# Reshaping a nanobody against a bacterial cupin domain

The target is an (S)-ureidoglycine aminohydrolase cupin domain-containing protein from Pseudomonadota: MSLTIIDRSMTIARLHPWGSLSKLGAEILEGGDVQAYGDATHGAPADPINAGYFGTSKGTYRLVYPFSEQATILQGEVRITDESTGRSALFRAGDSWFVEKGTSTLWEVLSDSFTKHYLAFS

The starting binder is a nanobody: QVQLQESGGGLVQAGGSLRLSCAASGTVFGIYMMGWYRQAPGKERELVAGILRGGIKIYADSVKGRFTISRDNAKNTVYLQMNSLKPEDTAVYYCAVMIEDEEDSRYLDTYWGQGTQVTVSS

Predicted starting complex, target first:
């Protein structure tokens, strides 16, 4: 498939469950056993360039990014803080970021859940 | 305007303890996080410990189990108890206070202390 349309209304209910976010390398600080959801739109997670939908239930968690990522939030409201610089912003539907591999981030999912579409490179 | 008053640094032998404090005054409404960063010579500034408005505490992996952050909300003061100090803890420690931006609450403004030297000798 050479053109993939990204569904701006994607929700975690329409994505495959991936289980506990902690199994993906995150440290969960609040929100119980925060669950992760996703589906690929290009490639596979191990590929040097890959893309997909990803989302989680409500919670607060820390993640050191294992890859560089450009992403757009599709649904929900999250705060992402770069722990090295203190830079922090609230992201809502349509907002985007770029984050470099190795960046320590603090995430707060303020809505019941969120979804993003990402392009990842290693 | 936010003023930060740091104290508690100094020279200590390895295995010793120090307690840092940082009092925030001025326009301190909307504090999101108070915490401590450090910067060793030739290294990037890194988050050491932080405490979020809701009481969630975060620590760098290198200090977990040795350092304890606490907050006195009535005084807008954050404390860092540093136990079992090691030579690699030698750095300038900066108090950091993150406060919601008055004009756009999507962003935080980060205020930094002047820094206090912590030196841990062998």
């Amino acid at each position: 498939m050479s053109l993939t349309i990204i569904d701006r209304s994607m929700t975690i209910a329409r994505l495959h469950p991936w289980g506990s976010l902690s199994k993906l390398g995150a440290e969960i600080l609040e929100g119980g056993d925060v669950q992760a959801y996703g589906d690929a739109t290009h490639g596979a997670p191990a590929d040097p360039i890959n893309a997909g939908y990803f989302g989680t239930s409500k919670g607060t968690y820390r993640l050191v990014y294992p890859f560089s990522e450009q992403a757009t939030i599709l649904q929900g409201e999250v705060r992402i803080t770069d722990e090295s610089t203190g830079r922090s912003a609230l992201f809502r539907a349509g907002d985007s970021w770029f984050v470099e591999k190795g960046t320590s981030t603090l995430w707060e999912v303020l809505s019941d859940s969120f979804t993003k579409h990402y392009l990842a490179f290693s | 305007q936010v003023q930060l008053q740091e104290s508690g640094g100094g020279l200590v032998q390895a295995g010793g303890s120090l307690r840092l404090s940082c009092a925030a005054s001025g326009t301190v409404f909307g504090i999101y996080m108070m915490g401590w960063y450090r910067q060793a010579p030739g290294k990037e500034r890194e988050l050491v410990a932080g405490i979020l408005r809701g009481g969630i505490k975060i620590y760098a992996d290198s200090v977990k189990g040795r350092f304890t952050i606490s907050r006195d909300n009535a005084k807008n003061t954050v404390y860092l108890q540093m136990n079992s100090l090691k030579p690699e803890d030698t750095a300038v420690y900066y108090c950091a206070v993150m406060i919601e931006d008055e004009e756009d609450s999507r962003y935080l403004d980060t205020y930094w202390g002047q820094g206090t030297q912590v030196t841990v000798s062998s």

The site lies mostly on the target's strands and mixes hydrophobic residues (L29, L90, L106) with charged ones (R62, R79, E108), beside a loop containing E83. The nanobody covers it with its three binding loops, CDR1 to CDR3, and part of its framework.

Numbering is sequential along each chain rather than by an antibody scheme, and residues are the nanobody's unless marked as the target's. Each variant is built from and compared with the parent, the best design so far. All structures and outcomes come from computational prediction, with nothing measured.

## What does I58->N do?

This variant is a better predicted binder and becomes the parent. In CDR2, I58 rested against target L29 and R62. Asparagine gives up the leucine contact, stays against the arginine and hydrogen-bonds to target E83. An amide plausibly suits these charged neighbors, although Y37 and Y59 lose some contact.

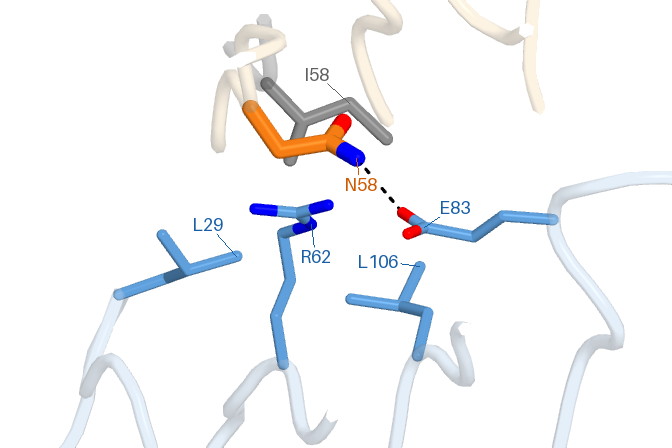
I58->N near target L29, R62 and E83, with the old side chain gray, the new one orange and the target blue. Here and below, any dashes link polar atoms that lie close in one sampled model; the discussion ignores those that don't recur across predictions.

## How does G30->N/M98->V/S105->D/T110->P fare?

It is expected to be a stronger binder, and all four mutations carry forward. In CDR3, the backbone of D105 hydrogen-bonds to target R79, which serine only grazed. P110 trades threonine's hydrogen bond to target G86 for packing, V98 eases away from that glycine, and N30 in CDR1 makes no lasting contact.

Unchanged D109 also gains a salt bridge to target R87. Proline may stiffen the loop helpfully, but the credit cannot be divided.

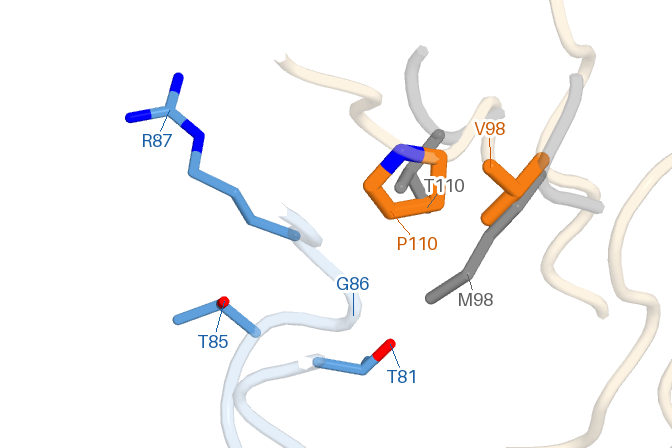
T110->P and M98->V near target T81, G86 and R87.

## What happens with I56->R/R106->F?

The result is a much poorer predicted binder. In CDR2, R56 forms salt bridges with target E30 and E108 but loses isoleucine's contact with target L29, while Y32 and L52 stop packing against that same E108. In CDR3, F106 cannot reproduce arginine's salt bridge to target D95. The new charge pairs may not repay what they displace.

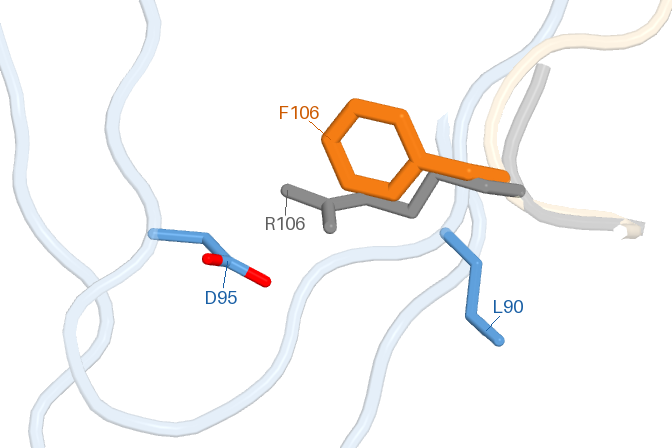
R106->F near target L90 and D95.

## What about Y32->W/L52->S/R106->H/L108->F?

This combination is expected to be a far weaker binder. W32 lacks tyrosine's hydrogen bond to target E108, and serine at 52 seems too short to reach target L106 and E108. H106 loses the salt bridge to target D95, and F108 moves from target R79 to L90. Any of these could contribute.

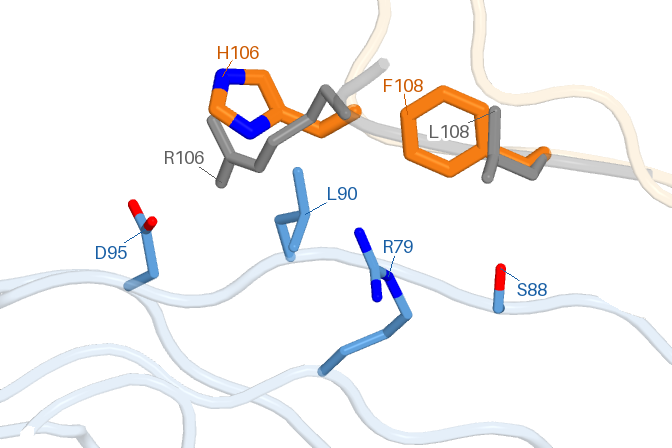
R106->H and L108->F near target R79, S88, L90 and D95.

## What comes of R106->Y/D109->S?

Predicted binding is about the same, so the parent stays. The salt bridges to target D95 and R87 disappear, but Y106 hydrogen-bonds to target R92 and S109 to target R87. The backbone bond from 106 to target L90 survives. Neutral polar side chains can apparently stand in for these charges.

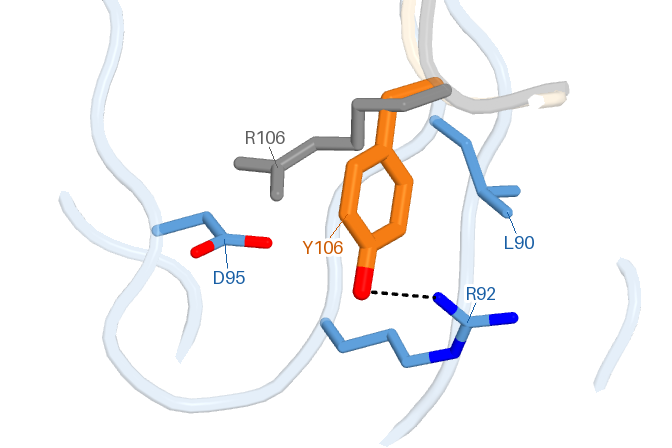
R106->Y near target L90, R92 and D95.

## How does D109->Q/P110->A turn out?

This pair gives a much poorer predicted binder. Unlike aspartate or serine, glutamine at 109 makes no lasting contact with target R87. A110 still lies against target G86 but lacks proline's rigidity. Losing the arginine contact, loosening CDR3, or both could explain the drop.

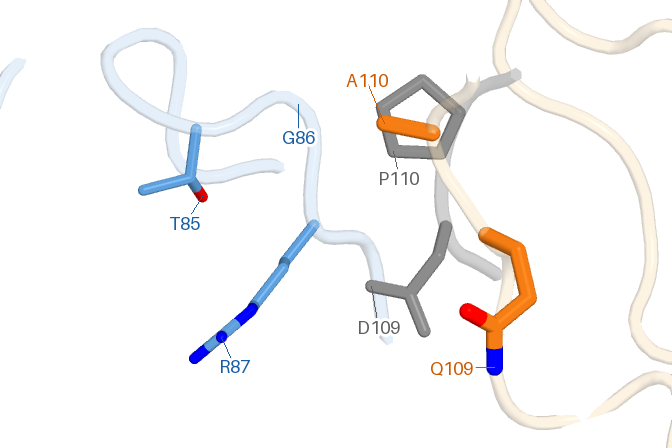
D109->Q and P110->A near target T85, G86 and R87.

## What does N58->I/V98->P/E102->R/P110->T do?

It is expected to be a much weaker binder. I58 exchanges the hydrogen bond to target E83 for contact with target L29, and T110 regains its bond to target G86. P98 and R102 hardly engage the target, yet D105 loses its backbone bond to target R79. Relocating a proline and reversing a charge may reshape CDR3.

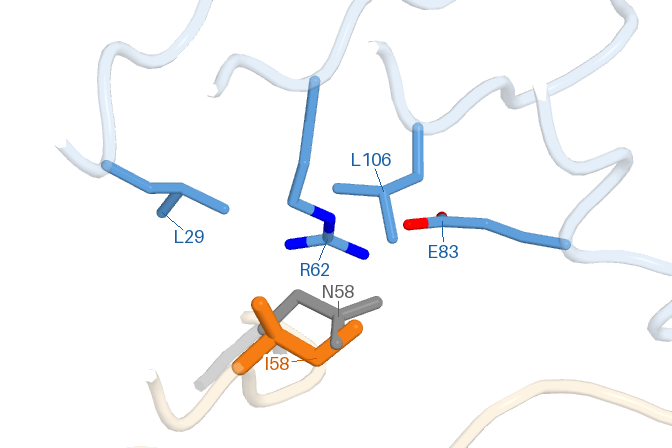
N58->I near target L29, R62, E83 and L106.

## What happens with M33->S/E103->P?

A better predicted binder emerges and becomes the parent. M33 in CDR1 only brushed target T81 and L106, and neither new residue holds a contact. Elsewhere, D104 gains a salt bridge to target R92, and Y37 packs against target G86 while losing a bond to target E83. The benefit is probably indirect, perhaps through proline restraining CDR3.

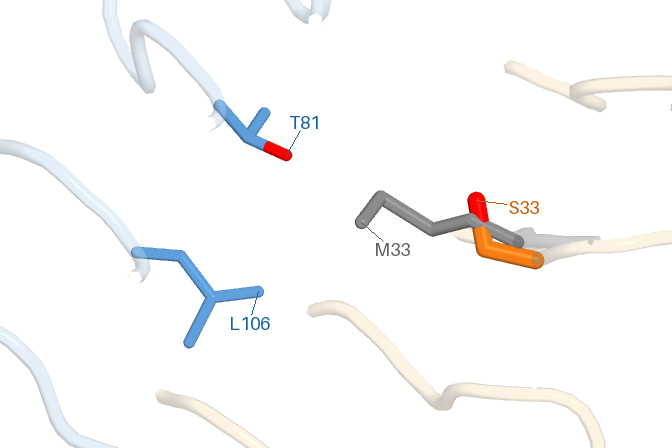
M33->S near target T81 and L106.

## What about D101->E?

Predicted binding is essentially unchanged, and the parent stays. Neither acid at this CDR3 position keeps contact with the target, so the extra length presumably has little to affect.

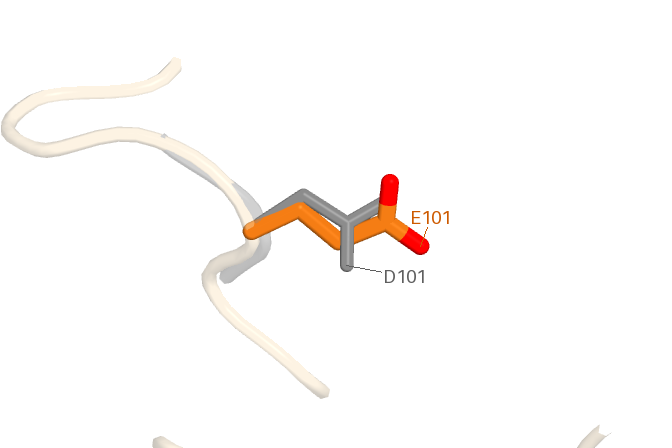
D101->E, with no target residue close enough to draw.

## What comes of R106->K?

The variant is about level with the parent in predicted binding and is not kept. Lysine preserves arginine's hydrogen bonds to target L90 and its salt bridge to target D95. Another long, positive side chain seems to do the same job.

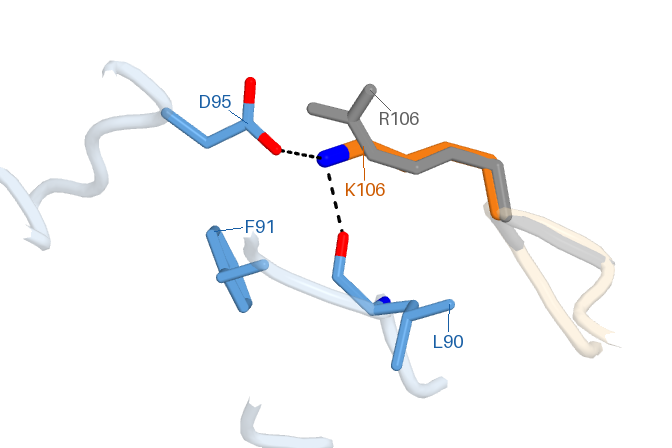
R106->K near target L90, F91 and D95.

## How does Y59->E fare?

Expected binding hardly moves, so tyrosine stays. This CDR2 position bonds to target R62 through its backbone, which glutamate can do equally well. D104's salt bridge to target R92 disappears without evident cost.

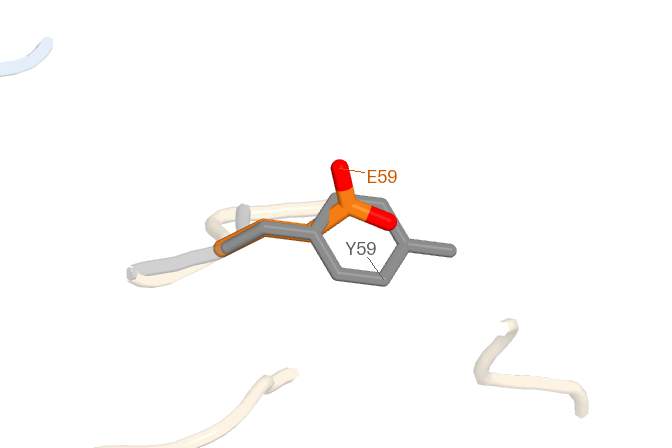
Y59->E, with no target residue near enough to show.

## What does L52->H/E100->Y/R106->L/Y107->W do?

These mutations make a far poorer predicted binder. H52 loses contact with target E108. L106 keeps its backbone bond to target L90 but has no charge to pair with target D95. Y100 loses a glancing contact with target R79, while W107 extends from target A89 to R87. That added packing apparently cannot cover the losses.

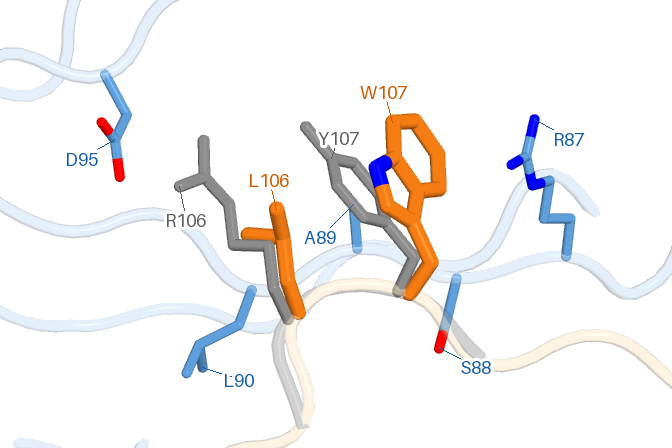
R106->L and Y107->W near target R87, A89, L90 and D95.

## How does L52->M/Y107->L/D109->S/P110->L turn out?

It is expected to be a far weaker binder, and its placement is too uncertain to read contacts from. In the parent, L52 meets target L106 and E108, while Y107, D109 and P110 line up along target A89, R87 and G86. Serine at 109 was tolerated earlier, which points tentatively to the other mutations or their combination.

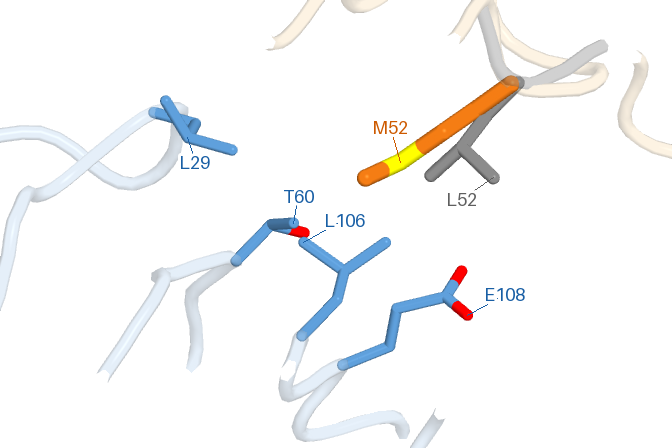
L52->M overlaid on the parent's pose, near target L29, T60, L106 and E108.

## What happens with N30->G/S33->M/V98->I/E102->S?

The variant is a poorer predicted binder. G30 and S102 stay clear of the target, while the larger M33 skims target L106 and I98 skims target T81 and G86. L52 stops packing against target E108, as does N58 against target R62. Extra bulk may nudge these neighbors out of place.

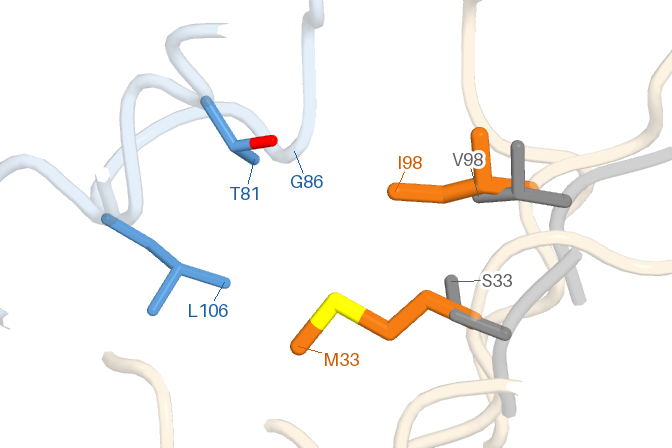
V98->I and S33->M near target T81, G86 and L106.

## What about Y32->R/N58->L/Y107->Q/D109->N?

A much weaker binder is expected. R32 forms a salt bridge with target E108 but brings its positive charge close to target R79, where tyrosine packed. L58 trades the bond to target E83 for hydrophobic contacts, Q107 loses tyrosine's snug fit on target A89, and N109 keeps target R87 without the charge pairing. Repulsion and looser packing are plausible culprits.

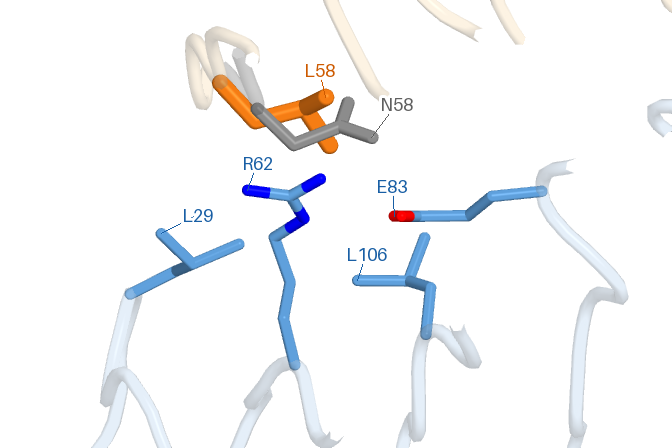
N58->L near target L29, R62, E83 and L106.

## What does N58->I do alone?

Predicted binding is about equal, and asparagine stays. Isoleucine gives up the hydrogen bond to target E83 but packs against target R62 and L106. Asparagine's early advantage therefore seems to depend on context, and the earlier large drop involving I58 probably owed more to the accompanying CDR3 mutations.

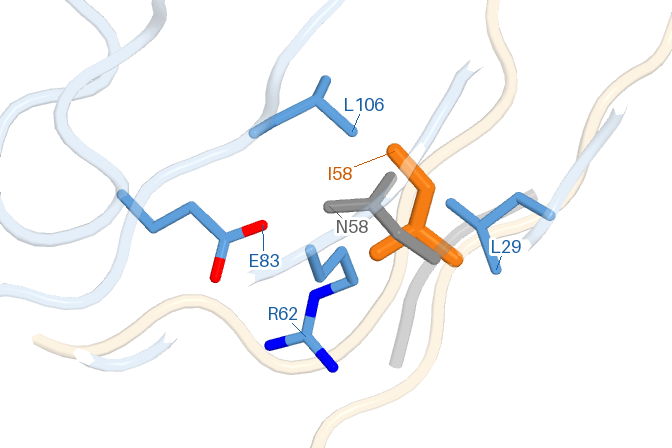
N58->I beside target L29, R62, E83 and L106.

## How does F29->S/E100->Q fare?

It is expected to be a stronger binder and becomes the parent. Position 29 in CDR1 holds no contact before or after, and Q100 in CDR3 grazes target R79 just as glutamate did. D104 even loses its salt bridge to target R92. The contacts do not explain this gain.

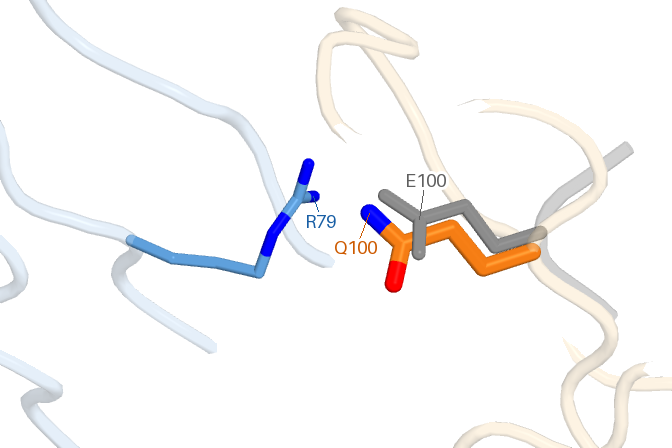
E100->Q near target R79.

## What comes of L52->Y/N58->Q?

This is a poorer predicted binder, so the parent stays. Y52 keeps target L106 but loses target E108. Q58 still bonds to target E83 but leaves target R62, as does the backbone of Y59. The larger side chains may keep CDR2 from settling closely.

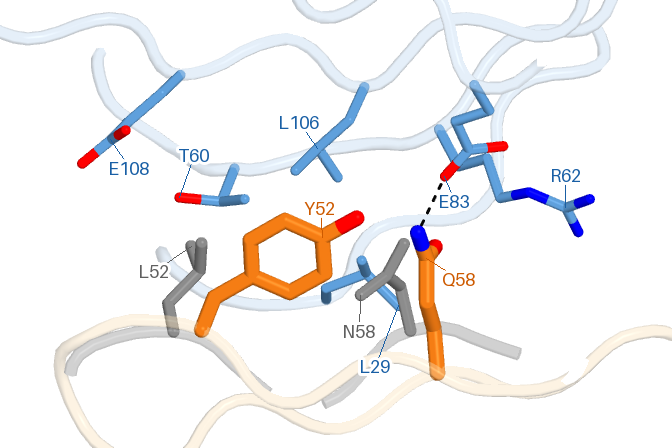
L52->Y and N58->Q near target R62, E83, L106 and E108.

## What this target wants

The best design is the F29->S/E100->Q variant, a far better predicted binder than the start, with a confidently modelled interface: QVQLQESGGGLVQAGGSLRLSCAASGTVSNIYSMGWYRQAPGKERELVAGILRGGIKNYADSVKGRFTISRDNAKNTVYLQMNSLKPEDTAVYYCAVVIQDEPDDRYLDPYWGQGTQVTVSS

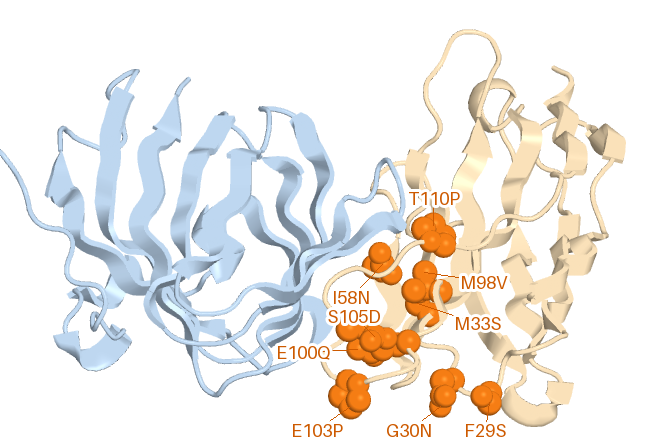
The final complex, with the target pale blue, the nanobody pale orange and side chains that differ from the start as orange spheres.

The predictions favor a CDR3 that runs along the target's strand from G86 to L90, held by backbone bonds from positions 106 and 108. Position 106 does best with a polar tip: arginine or lysine for target D95, or tyrosine for target R92. The favored designs follow it with Y107 on target A89, L108 on target R79, a short polar residue at 109 facing target R87, and P110 against target G86.

Across CDR1 and CDR2, the predictions favor Y32 between target R79 and E108, and aliphatic L52 and I56 against target L106 and L29. Position 58 accepts asparagine or, in the later background, isoleucine, and smaller side chains appear to suit 33 and 98.

Changes to avoid include arginine at 32 or 56, a purely hydrophobic residue at 106, and replacing L52 or P110. These were only tried in combinations, so the blame is uncertain, but every variant carrying one is a poorer predicted binder, even when it forms new salt bridges.